The starting design was an antibody Fv set against a patch of strands and loops on a PPOX class F420-dependent oxidoreductase from Kineococcus. All structures and outcomes described here were computed rather than measured, and may not reflect real binding.

Target sequence: MTTSPSAQDLLAATSYVLLTTFRKDGRAVPTPIWVAPMDGRMVAYTGADSGKVKRIRRDGRVLLAPCTARGKPLGDSVEGRATLLAPEDVPAVRAAVAAKYGLVYRLFAVGQRLAGLVGRGHADDASAALELRVGASGAA

Starting design: VH: EVQLQQSGAELVRPGALVKLSCKASGFTSTLSFVHWVKQRPEQGLEWIGRIDPYNGYTIYDPKFQGKASITADTSSNTAYLQLSSLTSEDTAVYYCARTTFRGLSWPIDYWGQGTSVTVSS VL: DIQMTQSPASLSVSVGETVTITCRASENINNGLAWYQQKQGKSPQLLVYAADNLEDGVPSRFSGSGSGTQYSLKINSLQSEDFGNYYCQHAQSPNSLTFGGGTKLEIK

Here is the predicted structure of the unmutated complex.
Amino acid sequence: MTTSPSAQDLLAATSYVLLTTFRKDGRAVPTPIWVAPMDGRMVAYTGADSGKVKRIRRDGRVLLAPCTARGKPLGDSVEGRATLLAPEDVPAVRAAVAAKYGLVYRLFAVGQRLAGLVGRGHADDASAALELRVGASGAA
Amino acid sequence: EVQLQQSGAELVRPGALVKLSCKASGFTSTLSFVHWVKQRPEQGLEWIGRIDPYNGYTIYDPKFQGKASITADTSSNTAYLQLSSLTSEDTAVYYCARTTFRGLSWPIDYWGQGTSVTVSS
Amino acid sequence: DIQMTQSPASLSVSVGETVTITCRASENINNGLAWYQQKQGKSPQLLVYAADNLEDGVPSRFSGSGSGTQYSLKINSLQSEDFGNYYCQHAQSPNSLTFGGGTKLEIK
Repeated sequence: MTTSPSAQDLLAATSYVLLTTFRKDGRAVPTPIWVAPMDGRMVAYTGADSGKVKRIRRDGRVLLAPCTARGKPLGDSVEGRATLLAPEDVPAVRAAVAAKYGLVYRLFAVGQRLAGLVGRGHADDASAALELRVGASGAA
Repeated sequence: EVQLQQSGAELVRPGALVKLSCKASGFTSTLSFVHWVKQRPEQGLEWIGRIDPYNGYTIYDPKFQGKASITADTSSNTAYLQLSSLTSEDTAVYYCARTTFRGLSWPIDYWGQGTSVTVSS
Repeated sequence: DIQMTQSPASLSVSVGETVTITCRASENINNGLAWYQQKQGKSPQLLVYAADNLEDGVPSRFSGSGSGTQYSLKINSLQSEDFGNYYCQHAQSPNSLTFGGGTKLEIK
């Protein structure tokens, strides 16, 4: 029996994904993120010292949903797994994100440079790359 | 369709040990926890603890540390509650219950039918 | 530890009346609150989750409300099948479940 286009393919094509990670106490932390397709995978990058990276290191079980830029869900959450990729993967993941978002990415990058002028910027060496897989299968 | 089917009633002597089971069927989620809840006659609901079937990790209410032991067998989708050193205070109905993530919270959306444990000499 | 204080402990009312049961949390639980109904000799059943979301199959005469530390379950036009026990429960975390003391609802 063949499968329909995967939920992962649909999420990788959406503008924003609501990534829900969980604190040690089980409380949910929903965060809107950009995602991009890359070699049949769904990838994202984020700050290496971010709370979501810390939470994913502890437990990679996440929820994924399409959302608005402000994080309002546009559809049902699906279970997924988040995995940290090697630091060497960050440039390729950023390139995939840049390819998907084009001009919007360039405007975001300008905003990040302006925030850096007020002390809130980041660089590639401060970033982490994530792979996001849809599905409930697999053990810890 | 999710169901939680519990083992049958137990009549046991003080000081004995009992092991209750809760078989789950219809599970599709790994973000789901199995809880055990005690209800004595004329008393409310008391949380005993829970197990995460994904990784086997348990957490207990401090009142039940040393009294209760929760385990799971993933091959049979069955969780267990073991109660040791039974006294008349352990006479109660014991429920297994399942939480899943809904609405940014963890409600109990499924309860087993309950297992009556009676401790008498 | 979060403590849940539920009131009243018991309530005797007539069919057709409106009932409100309250639940106070010892700290802000951010709408992570559930309500359960337990009829005599049966397991509890979920009525409301996340403070104000009605579970499928629950009659619309039930509603939940509240925020922060203060929450309520309201039953409009009480029916004879609504008698039983009601419990609130802290549901923000799966790692510590705390139930209110319960409300016994009796039909006068």

With residues numbered sequentially along each chain, heavy-chain L31 lay against target F22, R61, L63 and E79, while heavy-chain S29 and T30 hydrogen-bonded to that glutamate. Heavy-chain D52 formed a salt bridge with target R61, and heavy-chain Y54 rested on target R61 and R81. Heavy-chain F101 and W106 both met target F22, and the light chain ran along the target from K24 to R27.

The first trial changed heavy-chain T to S at position 30, heavy-chain N to E at position 55 and light-chain S to R at position 93. Relative to the starting design, these mutations made a far poorer predicted binder. The threonine had hydrogen-bonded to target R61 and E79, the light-chain serine had bonded to the backbone of target D25, and the asparagine had only grazed R61. The variant could not be placed reliably, so the cause remained open.

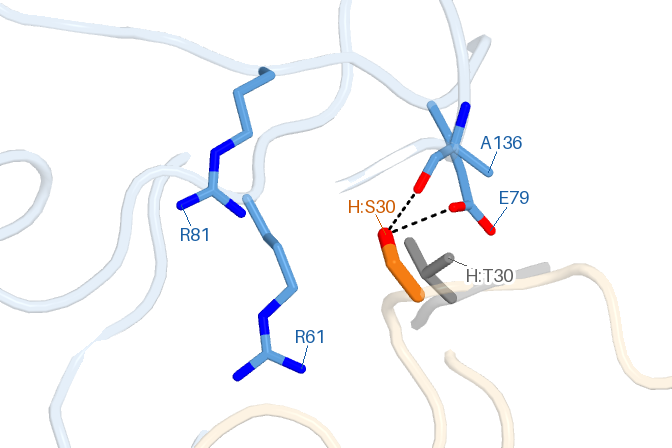
Heavy-chain T to S at position 30, with the old side chain gray, the new one orange and target R61, E79, R81 and A136 blue. Throughout, dashed lines are the polar contacts of just the one model drawn; the description keeps to bonds found in a majority of the models.

Introducing light-chain S to D at position 96 left predicted binding essentially intact. Neither residue kept a steady contact with the target, which probably explained why the added charge was tolerated. The starting sequence remained the working design.

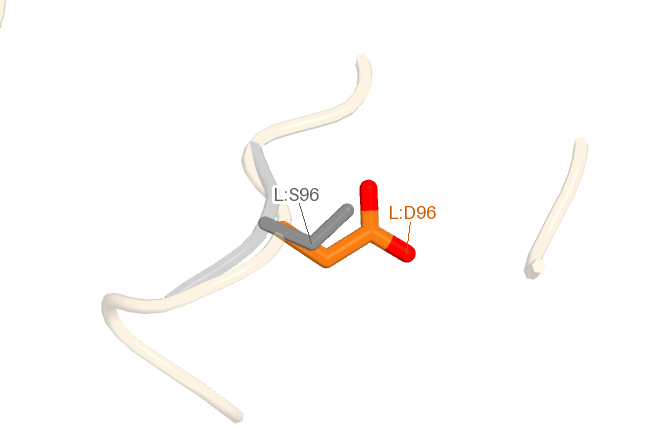
Light-chain S to D at position 96, with no target residue near enough to draw.

The third trial concerned heavy-chain D to E at position 52, heavy-chain F to W at position 101 and light-chain Q to P at position 92: modelled binding worsened sharply. The original residues had engaged target R61, the hydrophobic patch of target F22, A28 and L63, and target R27, respectively. No dependable complex emerged to show which replacement mattered.

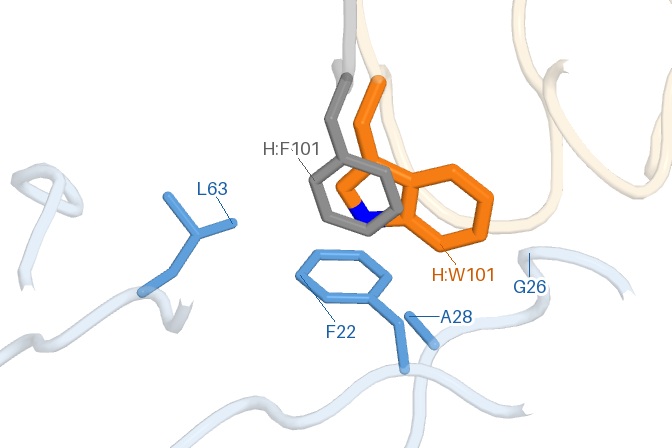
Heavy-chain F to W at position 101, overlaid on the earlier pose beside target F22, G26, A28 and L63.

In the fourth trial, heavy-chain L to F at position 31, heavy-chain D to N at position 52 and light-chain N to K at position 95 greatly reduced expected binding. The new contacts were uncertain. Losing the charge that paired with target R61 may have hurt, as may crowding the leucine's site or disturbing the light-chain hydrogen bonds to the backbone of target K24 and D25.

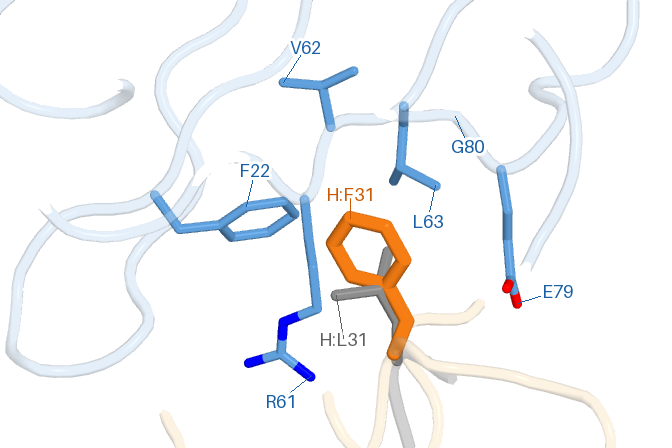
Heavy-chain L to F at position 31, among target F22, R61, L63 and E79.

Relative to the working design, light-chain S to G at position 93 gave a roughly equivalent predicted binder and was not retained. Serine had hydrogen-bonded to the backbone of target D25, whereas glycine scarcely reached that residue, suggesting that the bond contributed little.

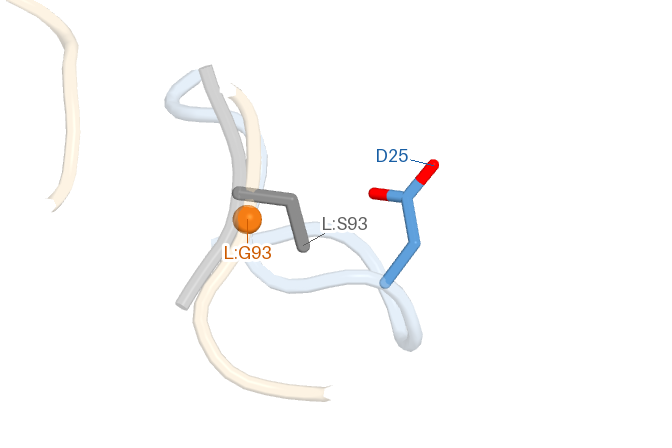
Light-chain S to G at position 93, beside target D25.

Introducing heavy-chain D to A at position 109, light-chain N to D at position 30 and light-chain Q to L at position 92 raised predicted binding, and all three entered the working design. Leucine gave up the glutamine's hydrogen bond to target R27 but still lay against it, plausibly because the hydrocarbon stem of arginine suits a nonpolar neighbour. The other two positions had no lasting target contact before or after, although indirect effects were possible and no single mutation could be credited.

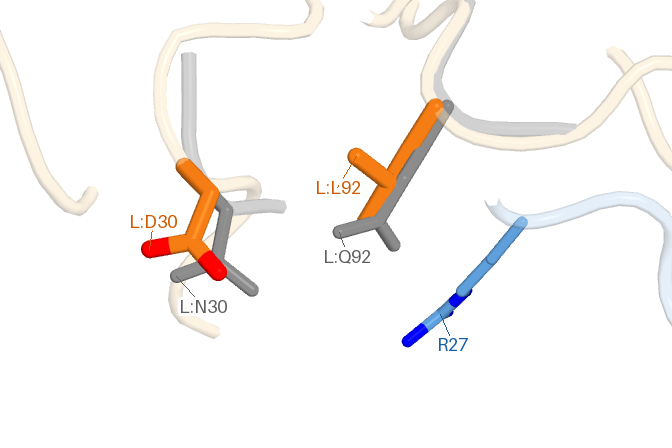
Light-chain Q to L at position 92 and N to D at position 30, shown with target R27.

The seventh trial combined heavy-chain T to N at position 30, Y to R at position 54 and N to L at position 55: computed binding fell steeply. Asparagine kept the backbone hydrogen bonds at position 30 but lost the threonine's additional bond to target E79 and its contact with target A136. Arginine at position 54 lost the tyrosine's hydrogen bond to target R81 and put positive charge beside both R61 and R81, a likely source of repulsion. Position 55 remained marginal, and new packing of light-chain N95 against target D25 evidently did not compensate.

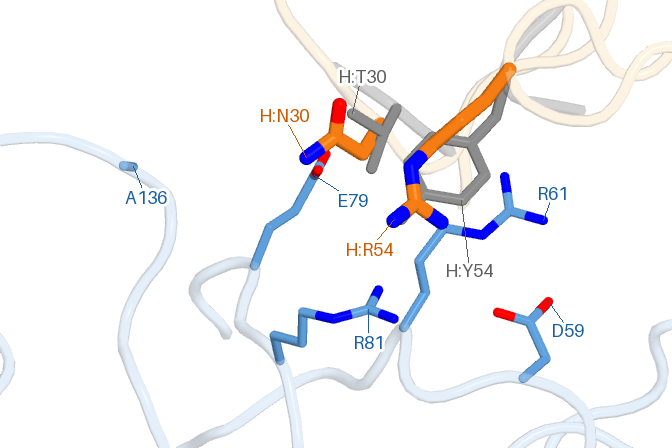
Heavy-chain Y to R at position 54 and T to N at position 30, with target D59, R61, E79, R81 and A136.

In the next trial, heavy-chain N to W at position 55, heavy-chain W to V at position 106 and light-chain S to Q at position 93 severely reduced predicted binding. The original tryptophan had covered target F22 and hydrogen-bonded to the backbone of target G26. Valine's small nonpolar side chain could hardly do both, but with simultaneous mutations and no trustworthy placement, this explanation stayed tentative.

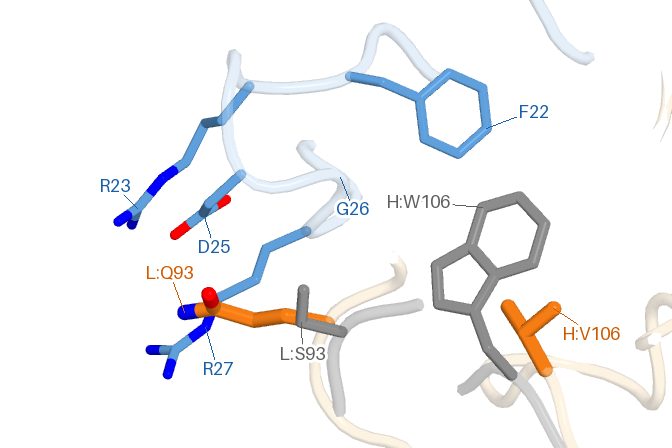
Heavy-chain W to V at position 106 and light-chain S to Q at position 93, overlaid on the earlier pose near target F22, D25, G26 and R27.

Compared with the working design, heavy-chain F to H at position 33 made a similar binder in the prediction and was set aside. Neither ring engaged the target consistently, and heavy-chain T30 lost its contact with target A136 at no apparent cost.

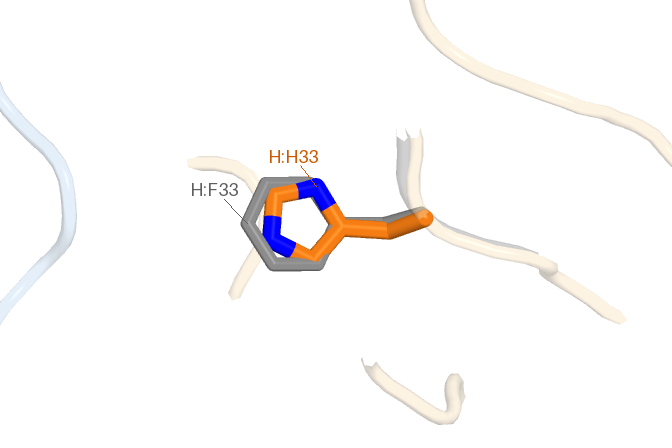
Heavy-chain F to H at position 33, with no target residue within drawing range.

Introducing heavy-chain F to V at position 101 left expected binding about where it was, so phenylalanine stayed. The ring had spanned target F22, A28 and L63, whereas valine reached only L63. Heavy-chain L104, however, now settled against target P30, which may have offset the loss.

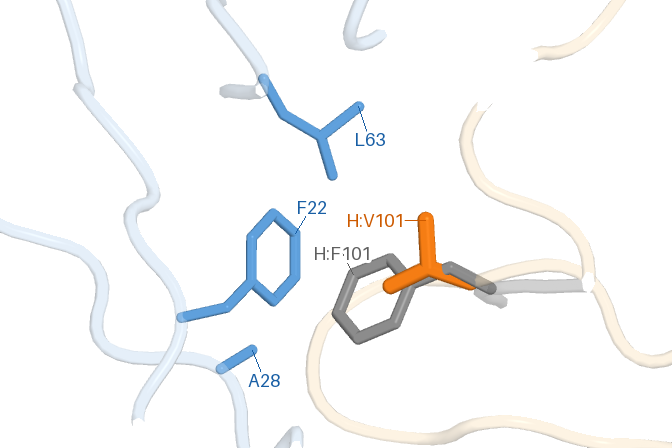
Heavy-chain F to V at position 101, beside target F22, A28 and L63.

The eleventh trial brought together heavy-chain T to R at position 30, L to T at position 31 and F to K at position 101: modelled binding deteriorated badly. No reliable arrangement was found. Both leucine and phenylalanine had contacted target F22 and L63, and polar or charged replacements were presumably ill suited to that hydrophobic surface, though the arginine may also have contributed.

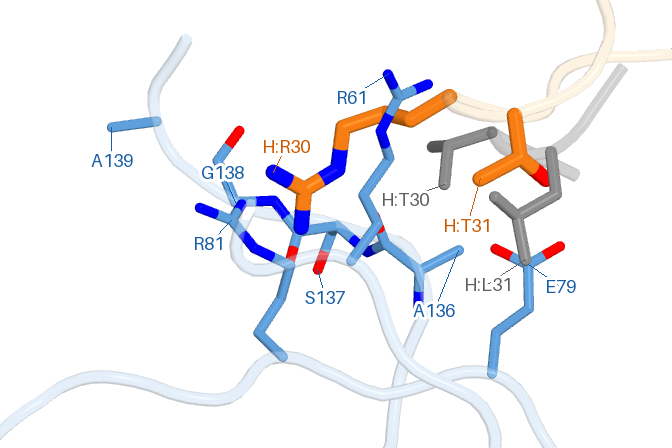
Heavy-chain L to T at position 31 and T to R at position 30, overlaid on the earlier pose near target R61, E79, R81 and A136.

On its own, heavy-chain D to E at position 52 greatly reduced predicted binding. Glutamate kept the salt bridge to target R61 and avoided the aspartate's close approach to the like-charged target D59, while heavy-chain L104 gained contact with target P30. Yet heavy-chain Y54 lost its packing against R61 and its hydrogen bond to target R81. The longer acid may have preserved the charge pair at the expense of the surrounding geometry.

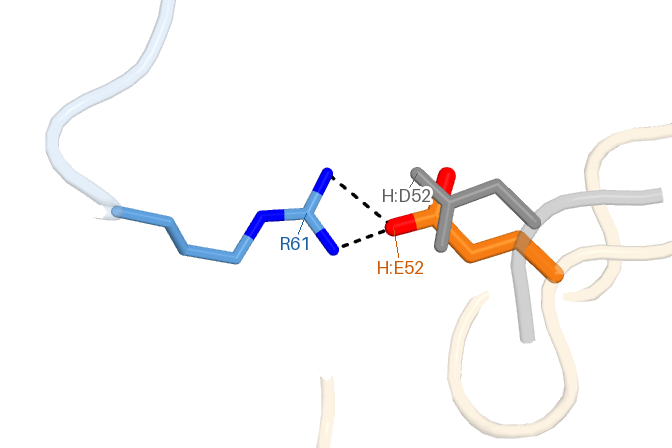
Heavy-chain D to E at position 52, beside target R61.

Relative to the working design, heavy-chain F to I at position 101 made a better predicted binder and was carried forward. Isoleucine held target L63 but relinquished F22 and A28. Elsewhere, heavy-chain L104 met target P30 and heavy-chain T30 left target A136. Valine had made much the same contacts without a gain, so these alone did not explain the result; isoleucine's extra carbon may have filled the space better.

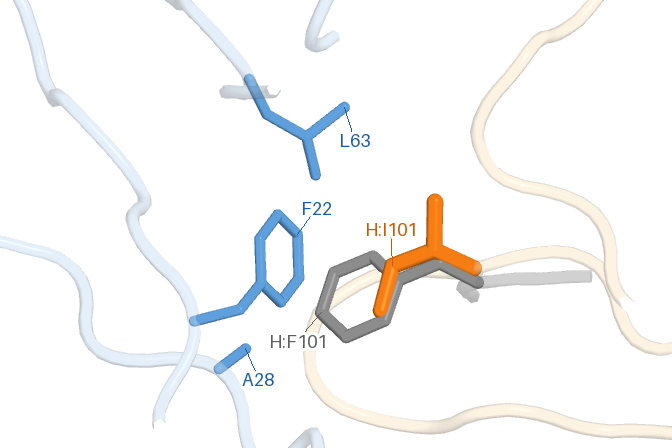
Heavy-chain F to I at position 101, beside target F22, A28 and L63.

Introducing heavy-chain L to R at position 31 lowered computed binding drastically. Arginine still lay against target F22 and R61 and added a salt bridge to target D59, while heavy-chain T30 and Y54 picked up target A136 and A139, respectively. It lost the leucine's packing against target L63 and E79, however, and brought like charge close to R61. These costs appeared to outweigh the new contacts.

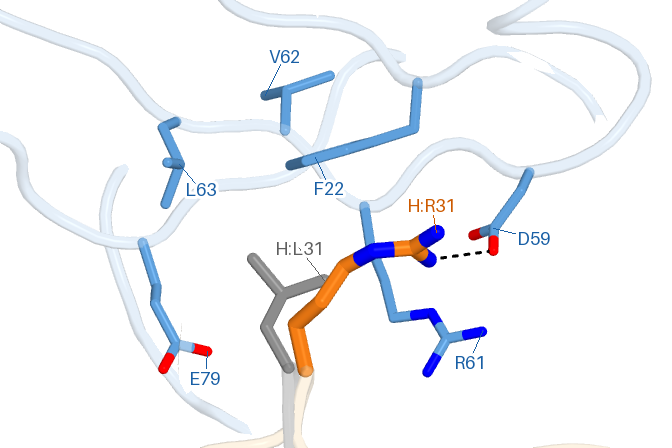
Heavy-chain L to R at position 31, among target F22, D59, R61, L63 and E79.

The fifteenth trial involved heavy-chain I to F at position 101, light-chain L to Q at position 92 and light-chain S to N at position 96: predicted binding worsened. Phenylalanine recovered target F22 and A28, glutamine regained its hydrogen bond to target R27, and position 96 stayed unengaged. Heavy-chain T30 returned to target A136, but heavy-chain L104 lost target P30. The decline was consistent with undoing earlier accepted mutations, although their shares could not be separated.

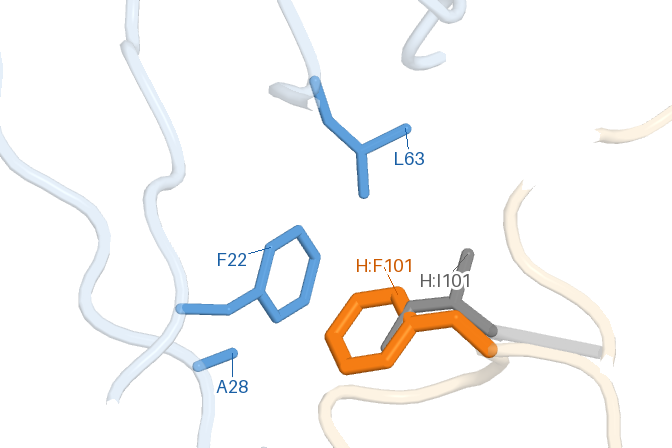
Heavy-chain I to F at position 101, beside target F22, A28 and L63.

In the working design, heavy-chain Y to F at position 54 did not appreciably alter expected binding and was not adopted. The ring stayed against target R61, while the packing and hydrogen bond with target R81 disappeared. The hydroxyl therefore seemed dispensable.

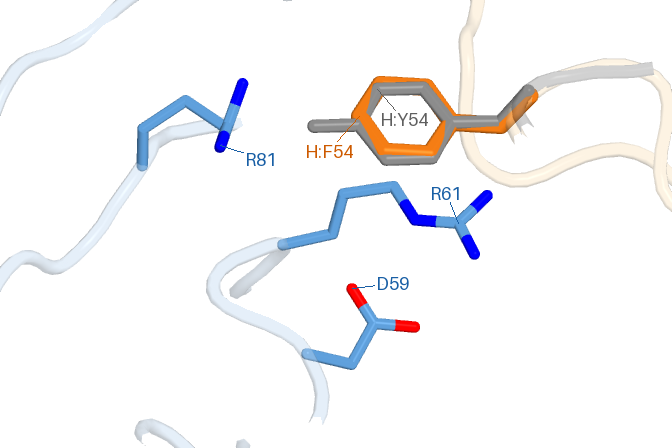
Heavy-chain Y to F at position 54, with target D59, R61 and R81.

Against the same working design, heavy-chain D to W at position 52 made a much poorer predicted binder, with no credible placement on the target. A bulky neutral ring could not replace the salt bridge to target R61. Together with the glutamate result, this suggested a site with little room for anything larger than aspartate.

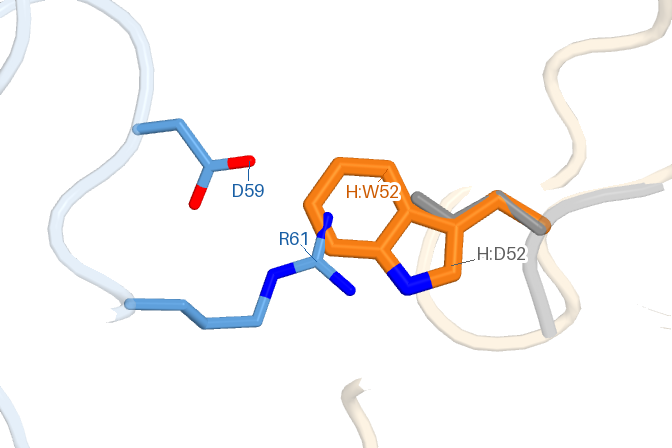
Heavy-chain D to W at position 52, overlaid on the earlier pose beside target D59 and R61.

The best design overall carried heavy-chain F to I at position 101 and D to A at position 109, with light-chain N to D at position 30 and Q to L at position 92. It was predicted to bind far better than the start, although its interface was modelled with only moderate confidence.

Final design: VH: EVQLQQSGAELVRPGALVKLSCKASGFTSTLSFVHWVKQRPEQGLEWIGRIDPYNGYTIYDPKFQGKASITADTSSNTAYLQLSSLTSEDTAVYYCARTTIRGLSWPIAYWGQGTSVTVSS VL: DIQMTQSPASLSVSVGETVTITCRASENIDNGLAWYQQKQGKSPQLLVYAADNLEDGVPSRFSGSGSGTQYSLKINSLQSEDFGNYYCQHALSPNSLTFGGGTKLEIK

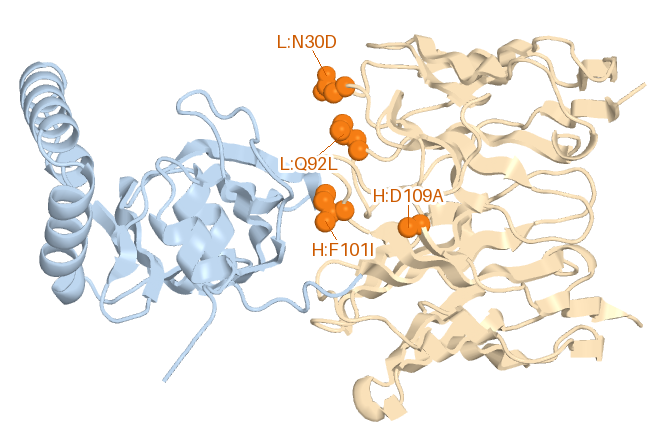
The final complex, with the target pale blue, the binder pale orange and side chains that differ from the start as orange spheres.

For this target, the predictions favored hydrophobic cover over F22 and L63, supplied by heavy-chain L31, I101 and W106, with heavy-chain L104 reaching target P30. Around target R61 they favored a short acid at heavy-chain position 52 and a neutral aromatic ring at position 54, with heavy-chain S29 and T30 hydrogen-bonding to target E79. Light-chain leucine at position 92 appeared to suit target R27, though it was never tested alone, while light-chain positions 93 and 96 and heavy-chain position 33 each tolerated a substitution. The changes to avoid were larger side chains at heavy-chain position 52 and positive charge beside target R61, even when a salt bridge was kept or gained.